The site on the bacterial transcription antitermination protein NusB poses a problem of mixed chemistry. Its helices display aromatic and aliphatic side chains, while a neighbouring loop offers backbone groups and a carboxylate. Covering nonpolar surface is generally favorable, but covering a polar group costs hydrogen bonds to water. All structures and binding effects here are computed predictions, not measurements.

The target sequence is: MSTKKSVFTDDPRHIARRVALATLFSWGFLSQNLDECQQYAESVIEAKDYDIDLAKFLIKGVTENIDTLDGFVGYVAREYPVEQMAKVDLIATRIALFEVMIAKNSPLKVAVDEAVLLAKEFGGDGSGKFVNGVLGSIAKLLNLG

The starting design, a 63-residue minibinder, is: MTSRERRREIRRARQKLKDAEEFQRQMRRRRERGGGSPTTDAMLRLLSVVIDKLREMIRRLER

The predicted pose of the binder on its target:
Amino acid sequence: MSTKKSVFTDDPRHIARRVALATLFSWGFLSQNLDECQQYAESVIEAKDYDIDLAKFLIKGVTENIDTLDGFVGYVAREYPVEQMAKVDLIATRIALFEVMIAKNSPLKVAVDEAVLLAKEFGGDGSGKFVNGVLGSIAKLLNLG
Amino acid sequence: MTSRERRREIRRARQKLKDAEEFQRQMRRRRERGGGSPTTDAMLRLLSVVIDKLREMIRRLER
């Protein structure tokens, strides 16, 4: 029905971030070829006409820098070890941190807004608030504007 | 692959399977309480793929 399709935005860049999150989620369980994980993500999201290059960039960027990204998270989230964070929340946070801290391909506010949206779409009831709080704390600590 | 490495990989895969099945149960409960959404349904489909692949990996390692 058309109502269900309208829940998924048509923004190719946001769809790319959905694909990236789902890819990284399955990769965390399977530890197999990232291209295969991306194919699963594309199929279940029914992703079409999206920014494939951005998705691949985020997937590769997060997986190659995961220890550094988790270090930023762990530094701020002293009460919650990275291992205890909900998987969706952690992955959304990793994507935002990669974009802001490493790739520098996105303004902080945009990256945070996108991560919060992903957390609300895929996570639990408190995921958006939690991701927003973690990213806000990291931004303050590191003077990221 | 040594027998020790194989046993360690089986234990890791079984733990990941247990985690994925628990996450799937949590997502099903969320759907029941808040009603279904396209994102919730997509995540449940992804978890089904993940679970199937983990079971396949375990079968191959146990051979």

The binder's second helix lays M43, L46, L47, V50 and L54 against a patch built around the target's F25, F29, L30 and Y40. Its first helix also touches target F25 and F29, and extends R30 to the backbone of G123 in the target loop. Each variant is made from the baseline, the best design so far, and compared with it. Substitutions always refer to the binder.

V50A shortens a side chain in the second helix, and predicted affinity decreases sharply. Valine touches target S26, F29 and L30, whereas alanine reaches only F29. Binder L46, K53 and L54 also lose contacts, suggesting that the two missing methyl groups support the packing around them. Valine stays.

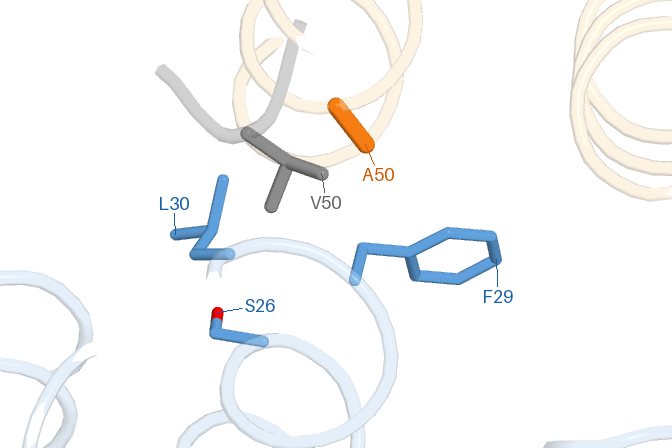
V50A is shown with the old side chain in gray, the new one in orange, and target S26, F29 and L30 in blue. Throughout, dashed lines are the polar contacts of just the one model drawn; the text follows the consensus of the predictions, so the two can differ.

R12Q, A42F and R45K together make a poorer predicted binder and are set aside. Position 12 has no steady contact either way. Phenylalanine reaches target A22, V44, I45 and F122 where alanine only grazes V44, but lysine lacks the arginine's hydrogen bond to the V44 backbone. Either the lost bond or the bulk of the ring could be responsible.

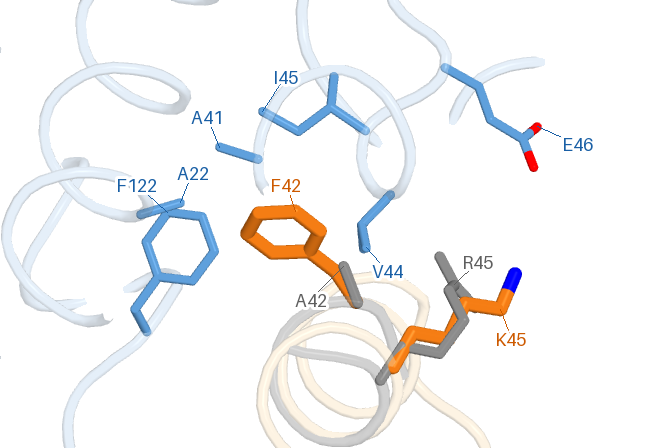
A42F and R45K appear beside target A22, V44, I45 and F122.

Pairing K16D with T39G is predicted to boost binding. Aspartate rests on target F29 as lysine does, while glycine gives up most of threonine's contact with target E121 and F122. Elsewhere, binder F23 gains target V88, binder M27 meets target G123, and binder R30 bonds to the backbone of target K120. The binder may settle differently against the loop, though neither substitution can take sole credit. Both enter the baseline.

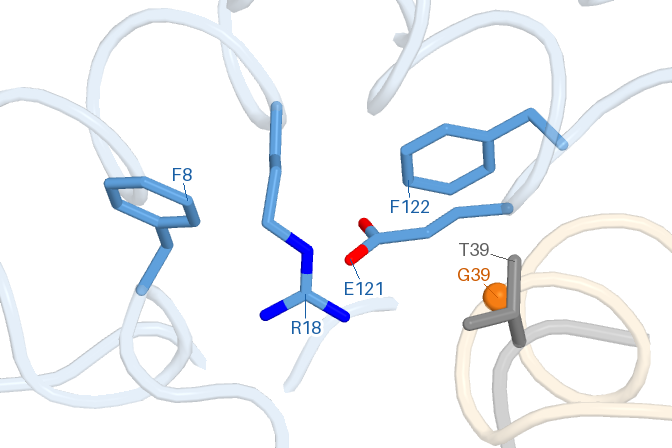
T39G is drawn with target F8, R18, E121 and F122.

With F23Q, P38I and L46Q, predicted affinity is much lower. Binder L46 normally lies among target A22, F25, S26, Y40 and V44. Glutamine there hydrogen-bonds to S26 and the A22 backbone, but the binder shifts and its R30 loses its bonds to the target backbone. Binder Q23 trades target V88 for F29, and position 38 makes no steady contact. A polar amide in a largely nonpolar pocket is a plausible cost. The baseline stands.

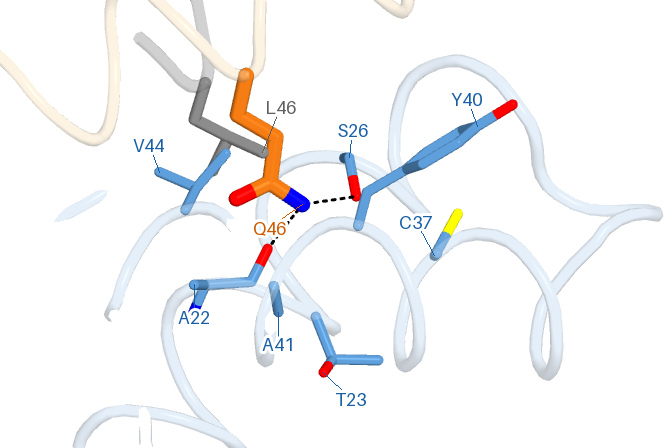
L46Q sits among target A22, S26, Y40, A41 and V44.

The combination of Q26R, L46K and L47F is predicted to diminish binding. The binder docks differently: its K46 lies by target L30, Q32 and Y40, and its F47 spreads beyond target F25 to S26, F29 and L30. Binder R26 gains bonds to the backbone of target F122 and G123. The rearrangement may avoid burying a charge in the leucine's pocket. None of these is kept.

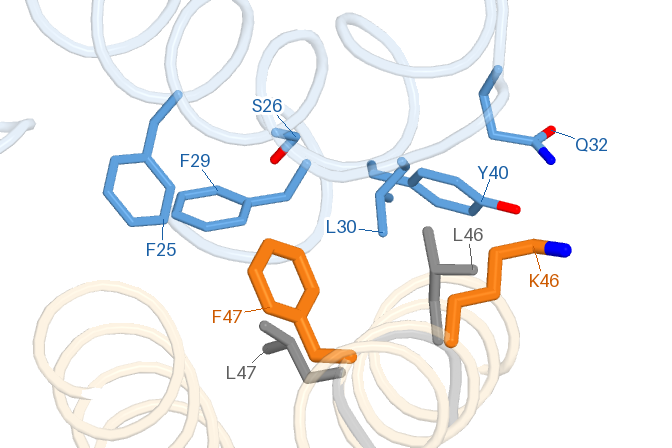
L46K and L47F are shown near target F25, F29, L30 and Y40, with the old binder laid onto the new pose.

R30Q with L47H gives a far poorer predicted binder. Arginine bonds to the backbone of target K120 and G123 and forms a salt bridge with D125, while the shorter, neutral glutamine only brushes the loop. Histidine keeps leucine's contact with target F25 but is more polar. Either change could hurt, and both are dropped.

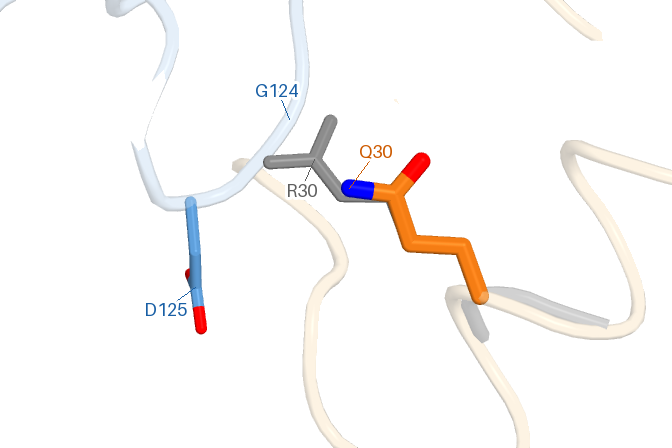
R30Q appears with target G124 and D125, the old binder superimposed on the new pose.

When M27N and L54W are combined, predicted affinity decreases greatly. In the baseline, the methionine touches target G123 and the leucine touches target L30. The variant cannot be placed reliably on the target, so no new contacts explain the result, and it is discarded.

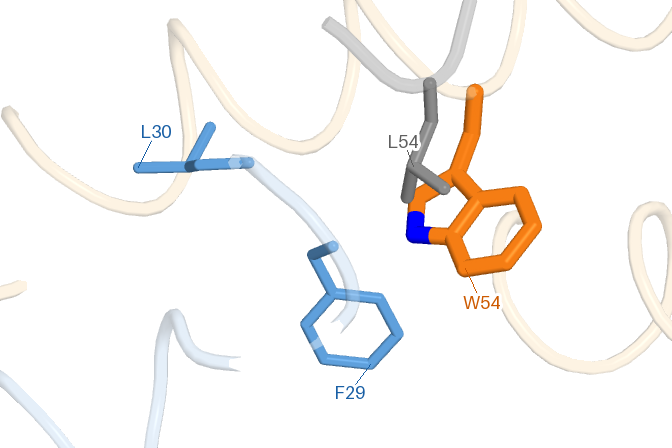
L54W is drawn with target F29 and L30.

F23L and V49S leave predicted affinity about the same. Leucine exchanges the ring's contacts with target F25 and V88 for G123, and serine stays against target Y40 while adding a hydrogen bond. Binder D16 gains a salt bridge to target K87 as binder R33 loses one to target D125. Gains and losses may cancel, and the baseline is retained.

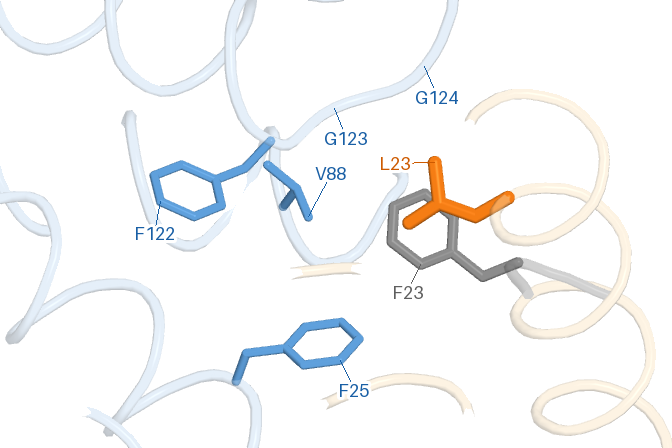
F23L is shown with target F25, V88, F122 and G123.

F23E, alone in the first helix, makes a better predicted binder. Glutamate keeps the contact with target F25, leaves V88, and adds F29 and K87. Its methylene groups can lie against the rings, and its charge may suit the nearby lysine, although no salt bridge is modelled. Binder D19 now touches target F29 and binder G39 makes a backbone hydrogen bond with target E121, while binder R30 loses its backbone bonds. The benefit may partly reflect this wider adjustment. F23E is carried forward.

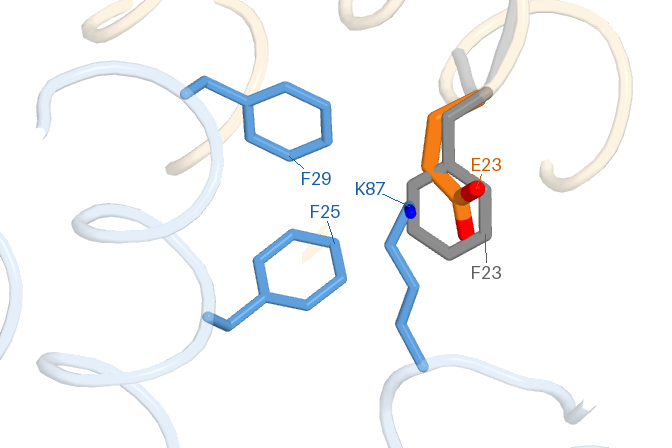
F23E appears with target F25, F29 and K87, the old binder overlaid on the new pose.

Predicted affinity hardly moves with R12F and S37Q. Position 12 again makes no lasting contact. In the binder's loop, serine's bonds to the backbone of target E121 and G123 give way to a glutamine bond with D125, apparently an even exchange. Neither substitution is adopted.

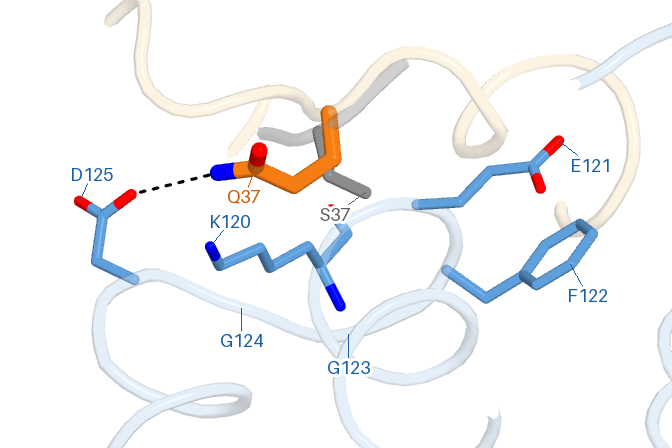
S37Q is drawn beside target residues K120 through D125.

V50W, L54V and M57H, all in the second helix, are predicted to diminish binding strongly. Tryptophan hydrogen-bonds to target S26 and reaches C37 and Y40, but loses valine's contact with F29. Binder positions 54 and 57 both draw back from target L30. Taken with V50A, this suggests that position 50 suits a valine-sized group, although the other substitutions may share the cost. The baseline is unchanged.

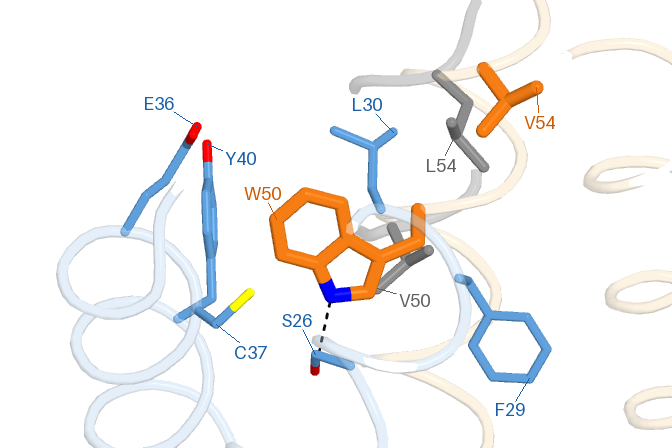
V50W and L54V are shown with target S26, F29, L30, C37 and Y40.

G39H has little effect on predicted affinity. Histidine preserves the backbone bond to target E121 and adds packing against E121 and F122. Position 39 evidently has room for a side chain, so small size alone is an unlikely explanation for the earlier gain with K16D and T39G. Glycine remains.

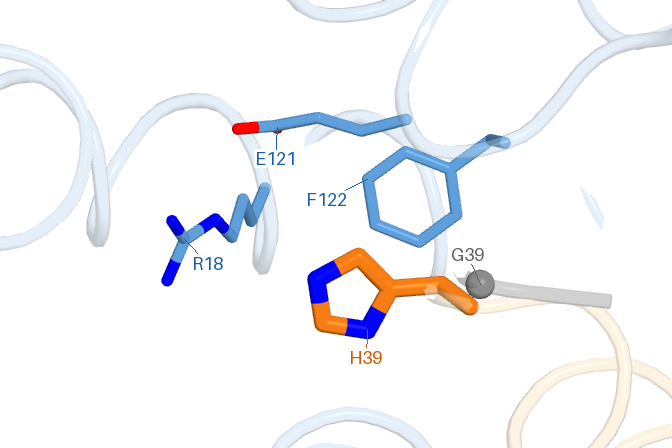
G39H lies near target R18, E121 and F122.

For L46F with L47F, predicted affinity is far lower. In the baseline, binder L46 fits among target A22, S26, Y40 and V44, and binder L47 covers target F25 and F29. Two rigid rings may be too bulky here, but no dependable bound arrangement emerges to check that idea. Both leucines stay.

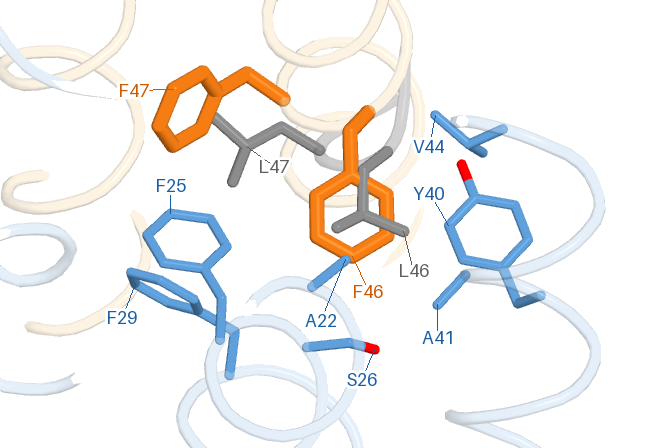
L46F and L47F appear with target A22, F25, F29, Y40 and V44.

G34E, A42I and V49W come together, and predicted affinity increases. Where valine touches only target Y40, tryptophan also covers L30, E36 and C37. Isoleucine turns alanine's glancing contact into packing with target V44, I45 and F122. Glutamate, replacing a glycine with no steady contact, bonds to the backbone of target D125 despite their like charges. Binder R30 bonds to the backbone of target F122 and G123, while several contacts with target E121 disappear. Broader nonpolar coverage is a reasonable explanation, but the individual contributions are unresolved. All three join the baseline.

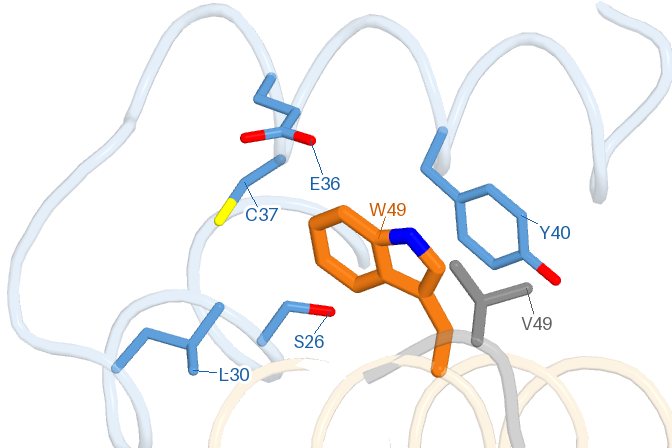
V49W is shown with target S26, L30, E36, C37 and Y40.

The variant carrying D19M, G39V and M43T is a poorer predicted binder. Position 19 still touches target F29, and valine adds packing with target E121 and F122. Threonine, however, reaches only target F25, where methionine spans L21, F25 and F122, and binder E34 loses its hold on target D125. The shortening at 43 is a likely cause, though it is not isolated. The baseline holds.

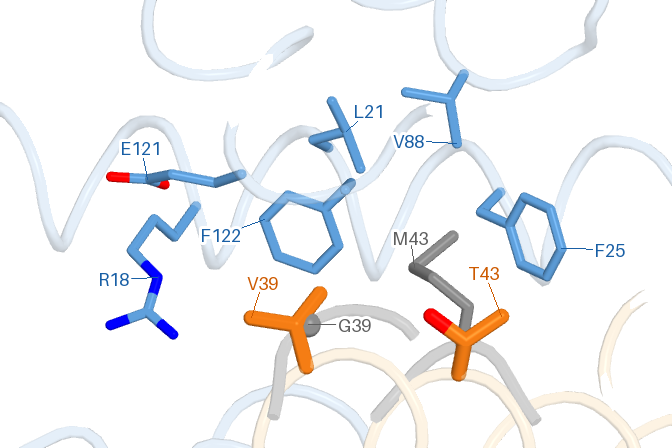
M43T and G39V are drawn with target L21, F25, E121 and F122.

R30Y is predicted to bind about as well as the baseline. Tyrosine lies against target G124 and D125 and bonds to the D125 backbone, replacing arginine's bonds to F122 and G123. Binder S37 gains bonds to the target backbone as binder E34 loses one. The loop seems to accept more than one hydrogen-bonding arrangement. Arginine is kept.

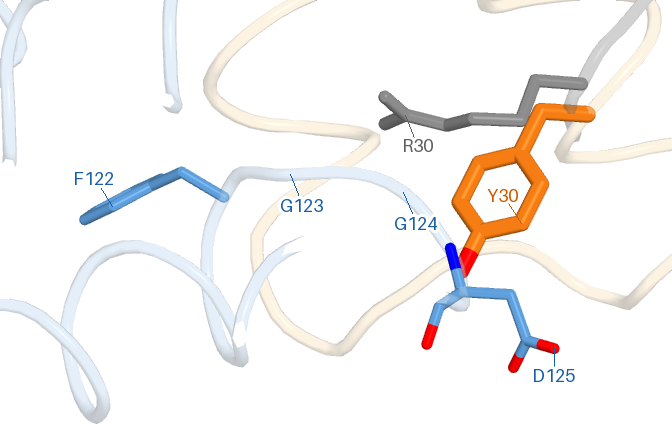
R30Y appears beside target F122, G123, G124 and D125.

With D19L, predicted affinity is essentially unchanged. Both side chains touch target F29, so this first-helix position appears to gain little from being hydrophobic. Aspartate stays.

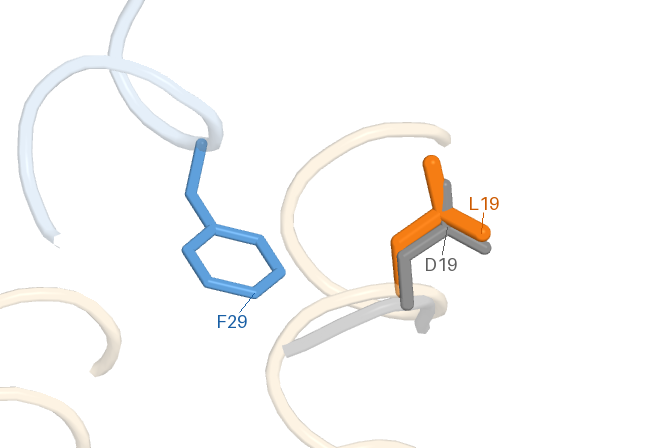
D19L is shown next to target F29.

A20L and K53L together lower predicted affinity steeply. Leucine at 53 touches target L30 but forfeits lysine's salt bridge with target E36. Leucine at 20 keeps alanine's contact with target F29, yet binder D19 and E23 both lose that ring. Crowding at F29, loss of the charge pair, or both may be responsible. Neither substitution is retained.

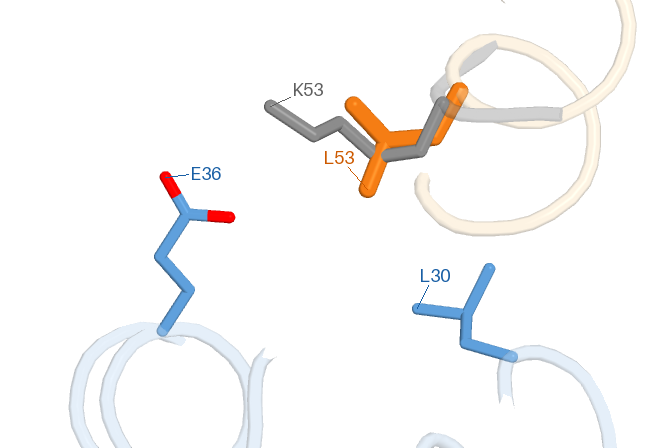
K53L is drawn with target L30 and E36.

The best design overall carries K16D, F23E, G34E, T39G, A42I and V49W. Its predicted affinity is far higher than that of the starting design, and its interface is modelled with confidence.

Its sequence is: MTSRERRREIRRARQDLKDAEEEQRQMRRRREREGGSPGTDIMLRLLSWVIDKLREMIRRLER

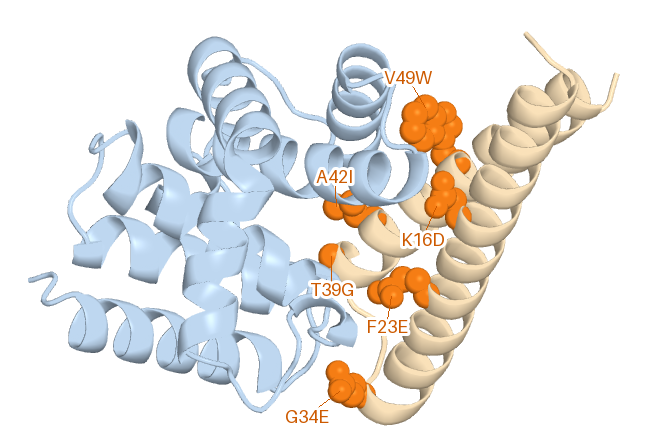
The final complex has the target in pale blue, the binder in pale orange, and side chains that differ from the start as orange spheres.

The predictions favor a binder whose second helix presents a core of medium-sized nonpolar side chains. Binder M43 spans target L21, F25 and F122, binder L46 and L47 cover target A22, F25, F29 and Y40, and binder V50 and L54 meet the patch around target L30. The evidence is most direct for V50, since the others change only in combinations. Around this core, the favored design extends its coverage with isoleucine at 42, against target V44 and I45, and tryptophan at 49, over target C37 and Y40.

At the rim, the predictions favor glutamate at binder position 23 near target K87, and support keeping lysine at 53 opposite target E36 and alanine at 20 beside target F29. Binder position 30 suits a side chain long enough to reach the loop backbone, either arginine or tyrosine, while positions 12, 19, 37 and 39 tolerate some variety. The changes to avoid are those that shrink the core side chains, make them polar or charged, or swap them for bulky aromatic rings, since every variant that does so has lower predicted affinity, even when it gains hydrogen bonds.